Reading one face of a MoaD/ThiS family protein with a nanobody

The target today is a MoaD/ThiS family protein from a Deltaproteobacteria bacterium, and the sequence shown may be one domain of it. Proteins of this family are typically small sulfur carriers. The chemical problem is that the site is mixed. Strand residues Val3, Leu4, Phe22, Leu64 and Phe84 offer greasy surface, but charges sit all around them: Lys2, Lys20 and Arg88 on the positive side, Glu21, Glu23, Asp67 and Glu81 on the negative. Asn6, Asn66 and Gly82 add polar atoms and exposed backbone. A binder has to cover the grease without leaving the charges unanswered.

Everything said here about structure and binding is inferred by computation; none of it has been observed in an experiment.

Target sequence: MKVLVNFGGLPILFRTLKRKEFEFEFCGCTVRELIDELVSQYGEPFKKAVLDNEGDVDVEIRILHNDTYLMEDRMGTSLEEGDFLAFRGACLG

The binder is a nanobody, numbered straight along the chain as shown rather than by an antibody scheme.

Starting nanobody: QVQLQESGGGLVQAGGSLRLSCAASGNIDSILRMGWYRQAPGKEREFVAAININGNTHYADSVKGRFTISRDNAKNTVYLQMNSLKPEDTAVYYCASGGGEYWGQGTQVTVSS

The two are predicted to dock like this:
């Protein structure tokens, strides 16, 4: 499926991605599967910037899914074609 | 580097319609999602609607079926058609980029009963 992703407050990650917002295509339908494909394409710099030691998005990074911040079981959240996902780090200036 | 300019706000009677516009200028190639938020006095700012560059749309439940967001990519302008307006729709409406990096100055919409 294809979703729109946005990364804010993650300056180290910006050095790898070169932009904050882009369309991203992956096989799957959950945040976990989206993250797995992002890790596969961008490698260790993405993993270090975004994930904790257990492979989940760091608890200090807020995830906005369309109009709702995710609270519980963020990684298992179901996605639909054309959804918007924003990852908001603590360094939002 | 990006400027968002809203227009189209005003006073309208309940049941009426308004069309808001948001023109984007500057380094807009990095902005793939634009939307509308609103804030009534004494309330928190709330999401209204957004549209991605590919045409996908998302709406708050409170406006579904009454509001329609659209985009003219040639003009870099996003529109919010507001129909069947209610007094509770009274607010300042803000145009914003999807990541919240850029905001317009806001346009007042007042719906009288």

In the starting model, CDR1 brings Leu32 onto Leu4, Glu21 and Phe22 of the target, and Arg33 onto Phe84. Both also hydrogen-bond to Glu21 through their backbones. In CDR2, Asn52 touches Leu4 and its side chain bonds to the backbone of Gly82, Asn56 does the same to the backbone of Glu81, and His58 hydrogen-bonds to Asn66. In CDR3, Glu101 hydrogen-bonds to Asn6, while framework Phe47 rests on Asp67. This design is the first incumbent, and each mutant is judged against the incumbent of its moment.

The first mutant puts threonine in place of Ser30, in CDR1. The serine sits at the rim, with only a glancing contact to target Glu21. The swap is expected to make no real difference, and the incumbent stays. Threonine has the same glancing contact, so one extra methyl group probably finds nothing to press against.

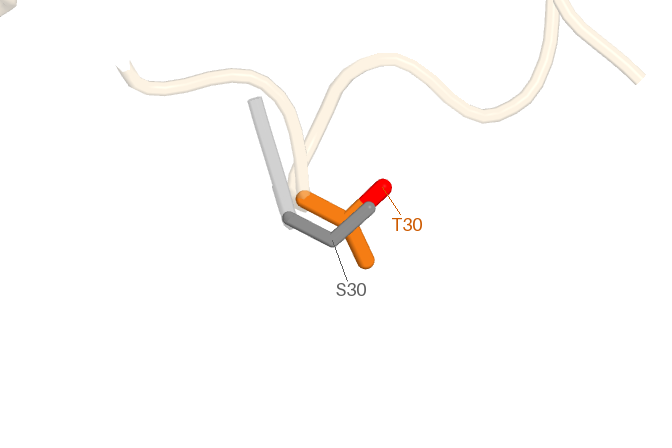
Threonine in place of Ser30, with the old side chain in gray and the new one in orange; no target residue is close enough to be drawn. Dashes in these pictures mark polar contacts in a single prediction; a bond that most other predictions lack is treated as absent in the text.

Now CDR3, with serine in place of Glu101. The glutamate hydrogen-bonds to target Asn6. This mutant is expected to bind about as well as the incumbent, which keeps its place. Ser101 itself has no lasting contact with the target. Elsewhere, though, Arg33 forms a salt bridge with Asp67, Tyr37 hydrogen-bonds to Asp67, and the backbone of Gly98 bonds to Asn6. These gains may offset the lost bond.

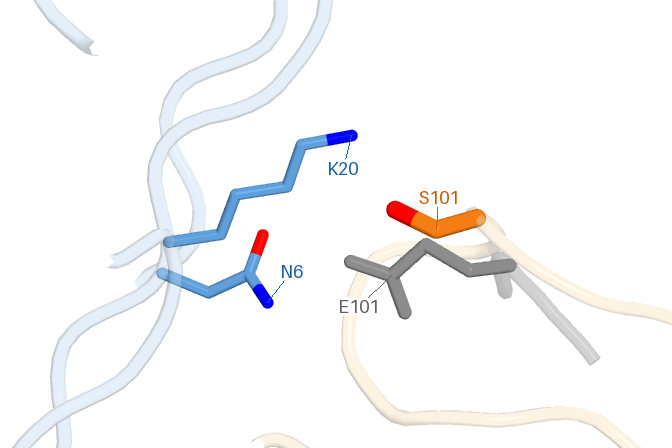
Serine in place of Glu101, drawn with target residues Asn6 and Lys20.

In CDR2, tryptophan goes in place of Asn54, a small polar residue that only grazes target Glu23. The mutant is expected to be a far stronger binder, and it becomes the new incumbent. Trp54 lies against Lys2, Val3, Leu4, Glu23 and Gly82. Arg33 gains a salt bridge with Asp67, while two hydrogen bonds disappear: the one from Arg33's backbone to Glu21 and the one from Asn56 to the backbone of Glu81. The likely reason for the gain is the large aromatic surface now covering Val3 and Leu4.

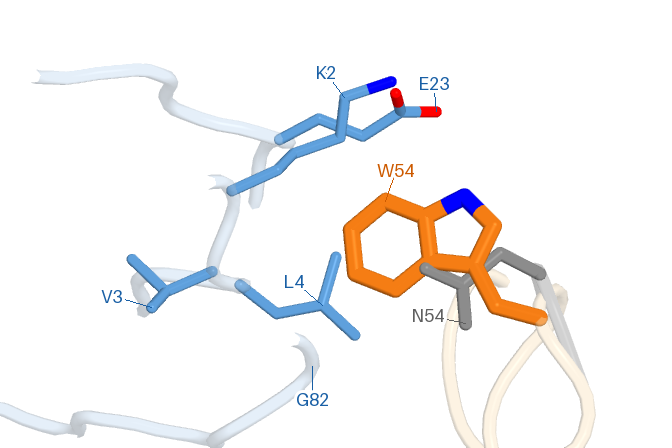
Tryptophan in place of Asn54, drawn with target residues Lys2, Val3, Leu4, Glu23 and Gly82.

Two positions along, leucine replaces Asn56, which in this incumbent makes only light contact with Glu81 and Gly82. The swap is expected to hurt, so the tryptophan design remains the incumbent. Leu56 does settle on Gly82, and Glu101 comes to rest on Lys20, but the touch on Glu81 is gone. A purely greasy side chain is probably a poor neighbor for a charged glutamate.

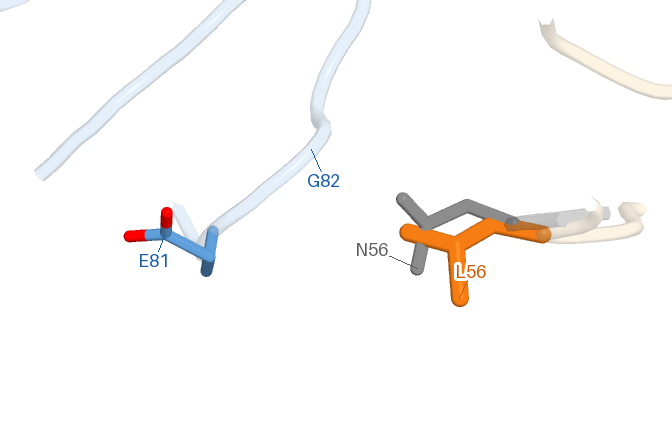
Leucine in place of Asn56, drawn with target residues Glu81 and Gly82.

Next, phenylalanine in place of His58, at the far end of CDR2, where the histidine both touches and hydrogen-bonds to target Asn66. This mutant is expected to be a weaker binder, and it is not carried forward. Phe58 still lies on Asn66 but cannot hydrogen-bond through its side chain, which plausibly leaves a polar partner unsatisfied.

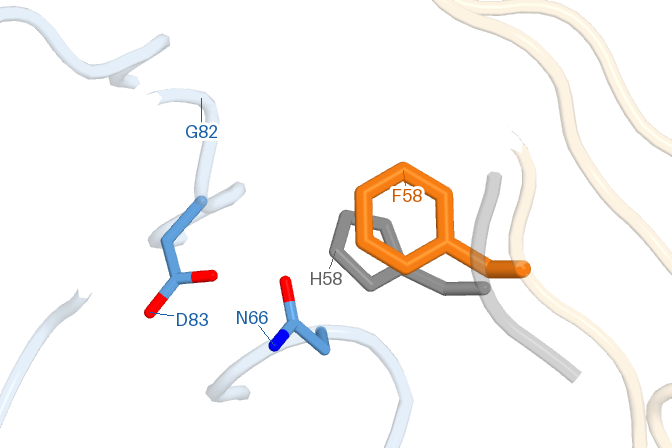
Phenylalanine in place of His58, drawn with target residues Asn66, Gly82 and Asp83.

Back in CDR1, tyrosine takes the place of Leu32, the residue that covers Leu4, Glu21 and Phe22. The prediction is a far weaker binder, and the incumbent holds. Yet Tyr32 keeps all three contacts, adds Glu23, and gains a backbone hydrogen bond to Glu21. The contact list does not explain the loss; the larger side chain may simply fit less well.

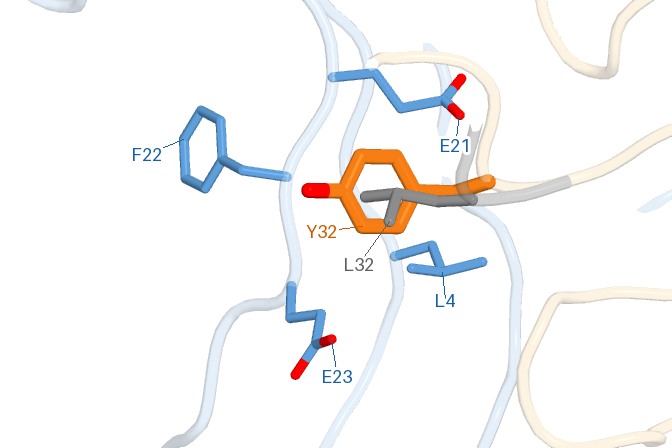
Tyrosine in place of Leu32, drawn with target residues Leu4, Glu21, Phe22 and Glu23.

The next mutant carries three swaps at once: tyrosine in place of Arg33, lysine in place of Asn52 and histidine in place of Glu101. In the incumbent, Arg33 touches Leu4 and Phe84 and forms a salt bridge with Asp67; Asn52 touches Leu4 and bonds to the backbone of Gly82; and Glu101 forms a salt bridge with Lys20. Together the swaps are expected to hurt badly, and the incumbent stays. The model gives no placement worth trusting, so there are no new contacts to read. Two charged side chains that had opposite charges facing them are gone, which may matter, but the blame cannot be divided among the three.

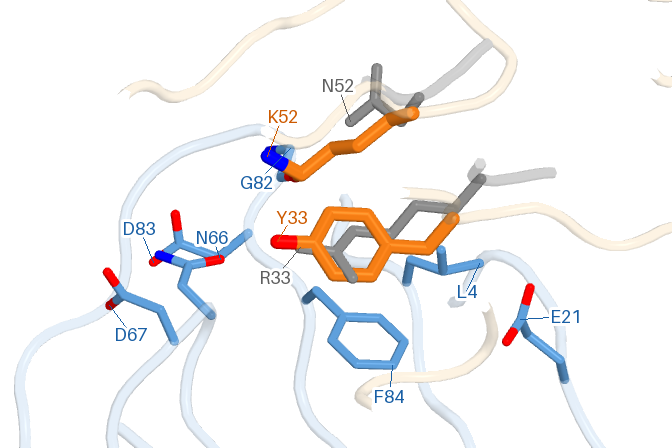
Tyrosine in place of Arg33 and lysine in place of Asn52, drawn with target residues including Leu4, Glu21, Asn66, Asp67, Gly82 and Phe84.

Position 32 again, this time with lysine in place of Leu32, which still covers Leu4, Glu21 and Phe22. With two glutamates nearby, a positive charge looks tempting. The mutant is nevertheless expected to be a weaker binder, and the incumbent is kept. Lys32 does form a salt bridge with Glu23 and a backbone hydrogen bond to Glu21, but it no longer touches Phe22. The new charge pair probably doesn't repay the lost greasy contact.

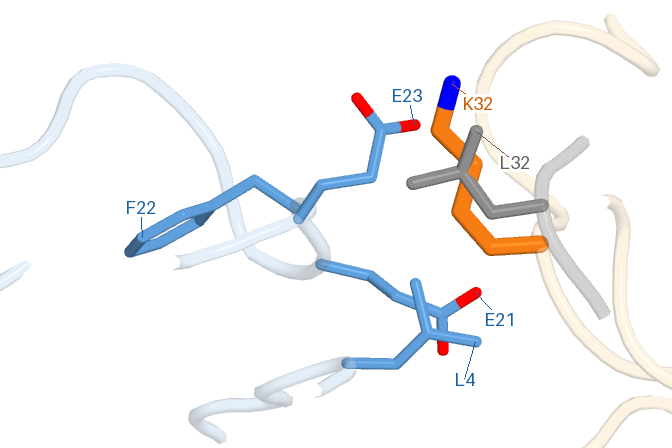
Lysine in place of Leu32, drawn with target residues Leu4, Glu21, Phe22 and Glu23.

One residue over, lysine in place of Arg33 is a conservative swap: positive for positive. The arginine touches Leu4 and Phe84 and pairs with Asp67. The swap is expected to hurt, and Arg33 stays in the incumbent. Lys33 keeps the salt bridge with Asp67 and the contact with Phe84, but not the one with Leu4. Charge alone seems not to be enough; arginine's larger head group likely covers more.

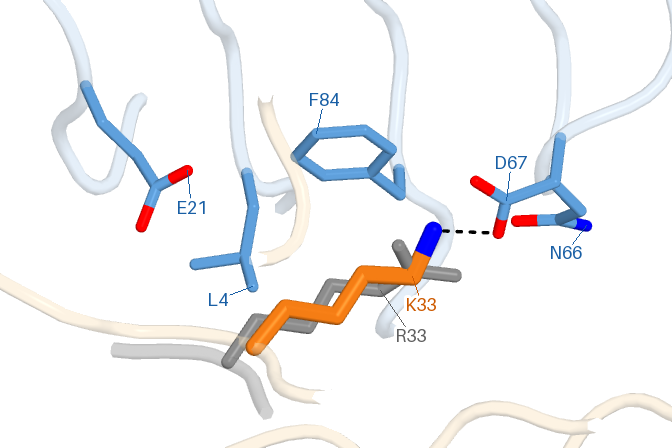
Lysine in place of Arg33, drawn with target residues Leu4, Glu21, Asn66, Asp67 and Phe84.

In CDR2, glutamine replaces Asn52, the same chemistry with one more carbon. Asn52 touches Leu4 and hydrogen-bonds to the backbone of Gly82. This mutant is expected to be a far weaker binder, and the incumbent remains. Gln52 keeps both contacts, and Arg33 even regains a backbone bond to Glu21. But Trp54 loses its hold on Lys2, Val3 and Gly82. The extra length probably disturbs the neighboring tryptophan.

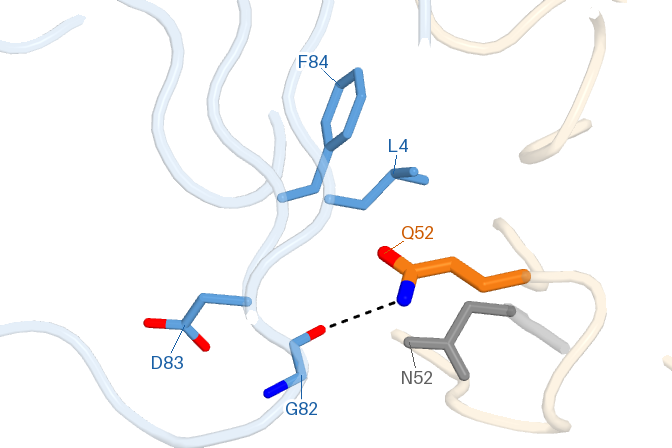
Glutamine in place of Asn52, drawn with target residues Leu4, Gly82, Asp83 and Phe84.

Now the tryptophan itself is swapped, with valine in place of Trp54. The tryptophan spans Lys2, Val3, Leu4, Glu23 and Gly82. The mutant is expected to bind far more weakly, so the incumbent stands. No reliable pose comes out of the model, so the contacts cannot say why. Valine is greasy but much smaller, and it probably cannot cover the same area.

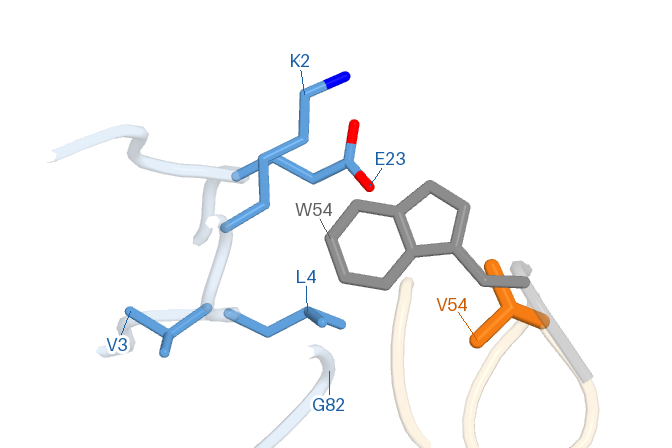
Valine in place of Trp54, drawn with target residues Lys2, Val3, Leu4, Glu23 and Gly82.

Another triple mutant follows: tyrosine in place of Asn56, asparagine in place of His58 and aspartate in place of Glu101. Asn56 grazes Glu81 and Gly82, His58 hydrogen-bonds to Asn66, and Glu101 pairs with Lys20. The combination is expected to help, and it becomes the new incumbent. Tyr56 lies firmly on Glu81 and Gly82. Asn58 touches Asn66 without the hydrogen bond. Asp101 bonds to Asn6 and pairs with Arg88 instead of Lys20. Arg33 gives up Asp67 for Asn66, touching it and bonding to its backbone, and the backbone bond from Gly99 to Arg88 is lost. The broader contact from Tyr56 may contribute, but the three swaps came together and none can claim the credit.

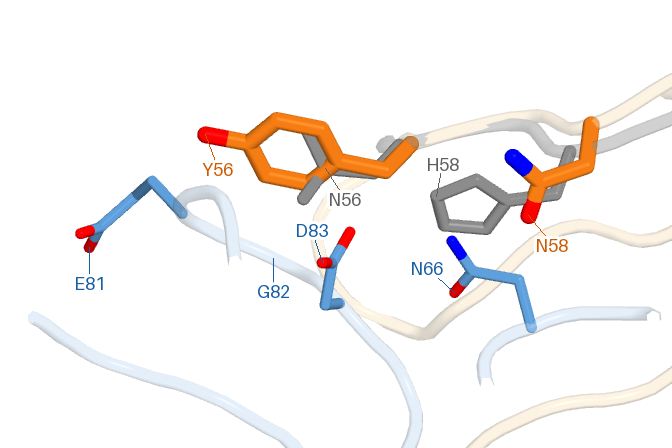
Asparagine in place of His58 and tyrosine in place of Asn56, drawn with target residues Asn66, Glu81, Gly82 and Asp83.

On this new background, asparagine goes in place of Leu32, which covers Leu4, Glu21 and Phe22 and has a backbone hydrogen bond to Glu21. The swap is expected to hurt badly, and the incumbent is unchanged. Asn32 keeps the backbone bond, adds another hydrogen bond to Glu21, and Gly99 recovers its backbone bond to Arg88. What goes missing is Phe22. A polar side chain is probably a poor trade against that greasy surface.

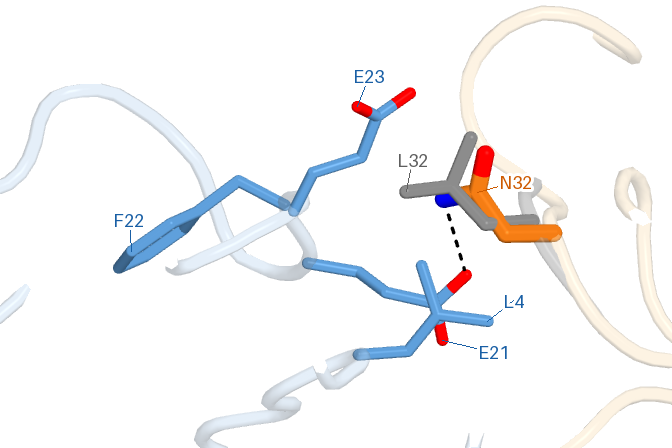
Asparagine in place of Leu32, drawn with target residues Leu4, Glu21, Phe22 and Glu23.

In CDR3, alanine replaces Gly99, which lightly brushes several target residues, among them Asn6, Phe84 and Arg88. The mutant is expected to be on a par with the incumbent, which therefore stays. Ala99 rests on Phe84 and Arg88, while Arg33 lets go of Asn66 and Gly98 loses its backbone bond to Asn6. Gains and losses may roughly cancel.

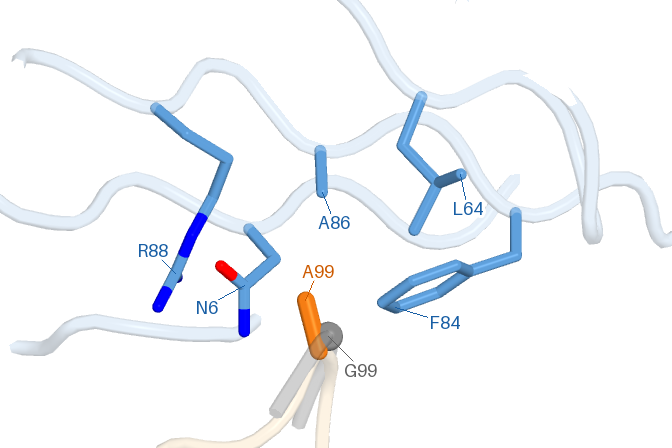
Alanine in place of Gly99, drawn with target residues Asn6, Leu64, Phe84, Ala86 and Arg88.

Its neighbor is next: tryptophan in place of Gly98, whose backbone hydrogen-bonds to target Asn6. The result is expected to be a far weaker binder, and Gly98 stays for now. The model offers no dependable pose, so the contacts are silent. Going from no side chain to the largest one probably asks for room that this spot lacks.

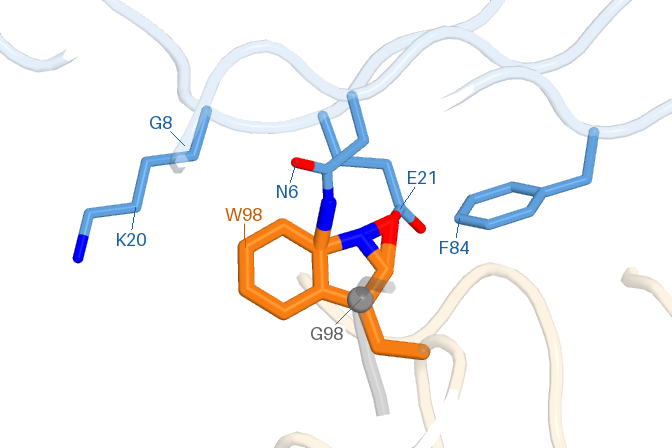
Tryptophan in place of Gly98, drawn with target residues Asn6, Gly8, Lys20, Glu21 and Phe84.

Threonine in place of Ile28 comes next, early in CDR1, where the isoleucine has no lasting contact with the target. The swap is expected to be neutral, and the incumbent carries on. Thr28 makes no lasting contact either, so the target probably never notices the change.

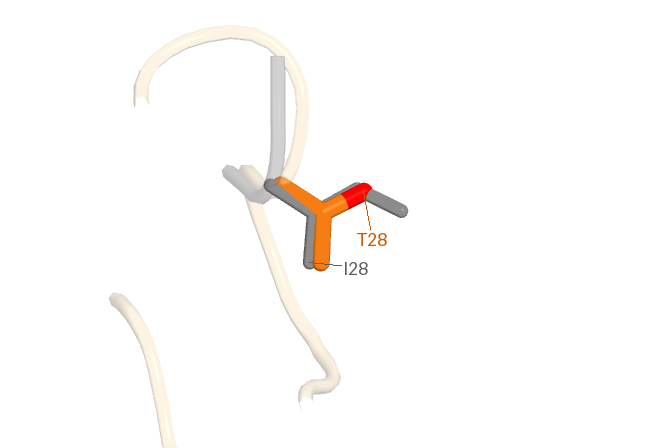
Threonine in place of Ile28; no target residue is close enough to be drawn.

Gly98 returns, with serine in its place. The glycine still offers its backbone to Asn6. This mutant is expected to be a stronger binder, and it takes over as the incumbent. Ser98 rests on Phe84. Around it, Arg33 regains the salt bridge with Asp67, Gly99 regains its backbone bond to Arg88, and Asp101 turns from Asn6 and Arg88 back to Lys20. A small side chain likely adds contact here without crowding.

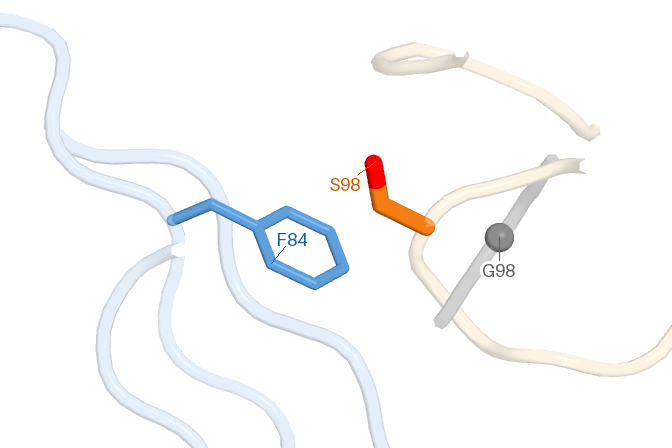
Serine in place of Gly98, with the old binder laid onto the new pose and target residue Phe84 drawn.

Tyrosine in place of Arg33 now appears on its own. The arginine touches Asn66 and Phe84 and pairs with Asp67. The mutant is expected to be a far weaker binder, and the incumbent holds. Tyr33 keeps only Phe84. Ser98 leaves Phe84 to hydrogen-bond with Glu21, and Asp101 shifts back to Asn6 and Arg88. Tyrosine has no positive charge to offer Asp67, which is the likely cost.

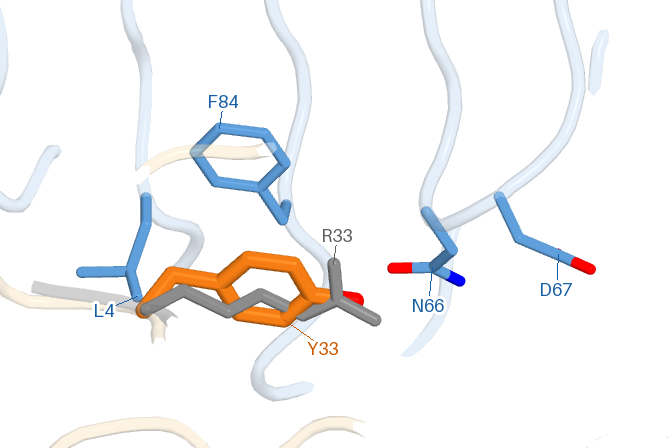
Tyrosine in place of Arg33, drawn with target residues Leu4, Asn66, Asp67 and Phe84.

The same arginine, still on Asn66, Phe84 and Asp67, is then swapped for leucine. Again the swap is expected to hurt badly, and Arg33 is retained. There is no pose to rely on, so the contacts give no explanation, but leucine, too, lacks the charge that answers Asp67.

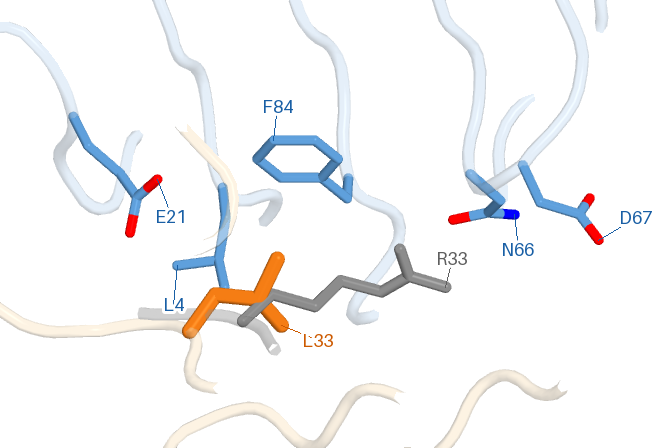
Leucine in place of Arg33, drawn with target residues Leu4, Glu21, Asn66, Asp67 and Phe84.

That was the last mutant, so the overall best is the incumbent with serine at position 98. It differs from the start by Trp54, Tyr56, Asn58, Ser98 and Asp101, and it is expected to be a far stronger binder than the starting design.

Final nanobody: QVQLQESGGGLVQAGGSLRLSCAASGNIDSILRMGWYRQAPGKEREFVAAINIWGYTNYADSVKGRFTISRDNAKNTVYLQMNSLKPEDTAVYYCASSGGDYWGQGTQVTVSS

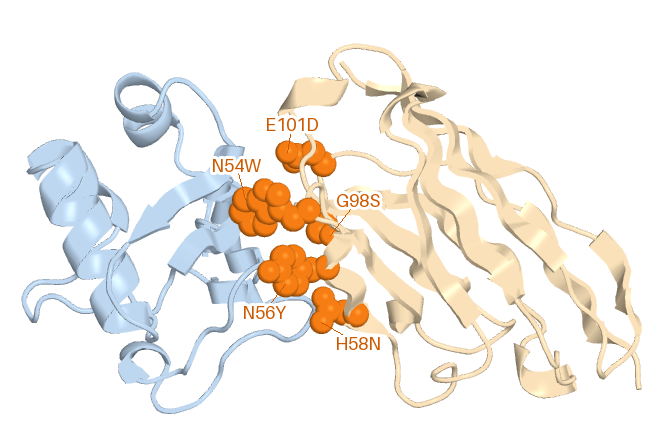
The whole final complex, with the target in pale blue, the binder in pale orange and the side chains that differ from the start as orange spheres.

So what does this target want from a binder? The predictions favor a large aromatic at position 54, lying over Val3 and Leu4; valine there is expected to be far worse. They favor leucine at 32, against Leu4 and Phe22, over tyrosine, lysine or asparagine, even when those gain bonds to the glutamates. They favor arginine at 33, facing Asp67 and Phe84: lysine is expected to lose some strength, tyrosine and leucine much more. At 52 they favor a short asparagine that reaches the backbone of Gly82, since one extra carbon seems to unsettle Trp54.

Other positions come with more doubt. Leucine at 56 and phenylalanine at 58 are each expected to hurt, which argues against purely greasy side chains near Glu81 and Asn66. Tyr56, Asn58 and Asp101 look good only as a set. An acid at 101 can pair with Lys20 or Arg88, yet serine there cost nothing noticeable in the starting background. At 98, small is favored: serine over glycine, and tryptophan not at all. Positions 28, 30 and 99 tolerate the one small swap tried at each.

The general lesson the predictions favor is to cover the greasy strip first, answer Asp67 with arginine, and keep side chains short where the loops run close. A new hydrogen bond or salt bridge is a poor bargain if it costs the contact with Phe22.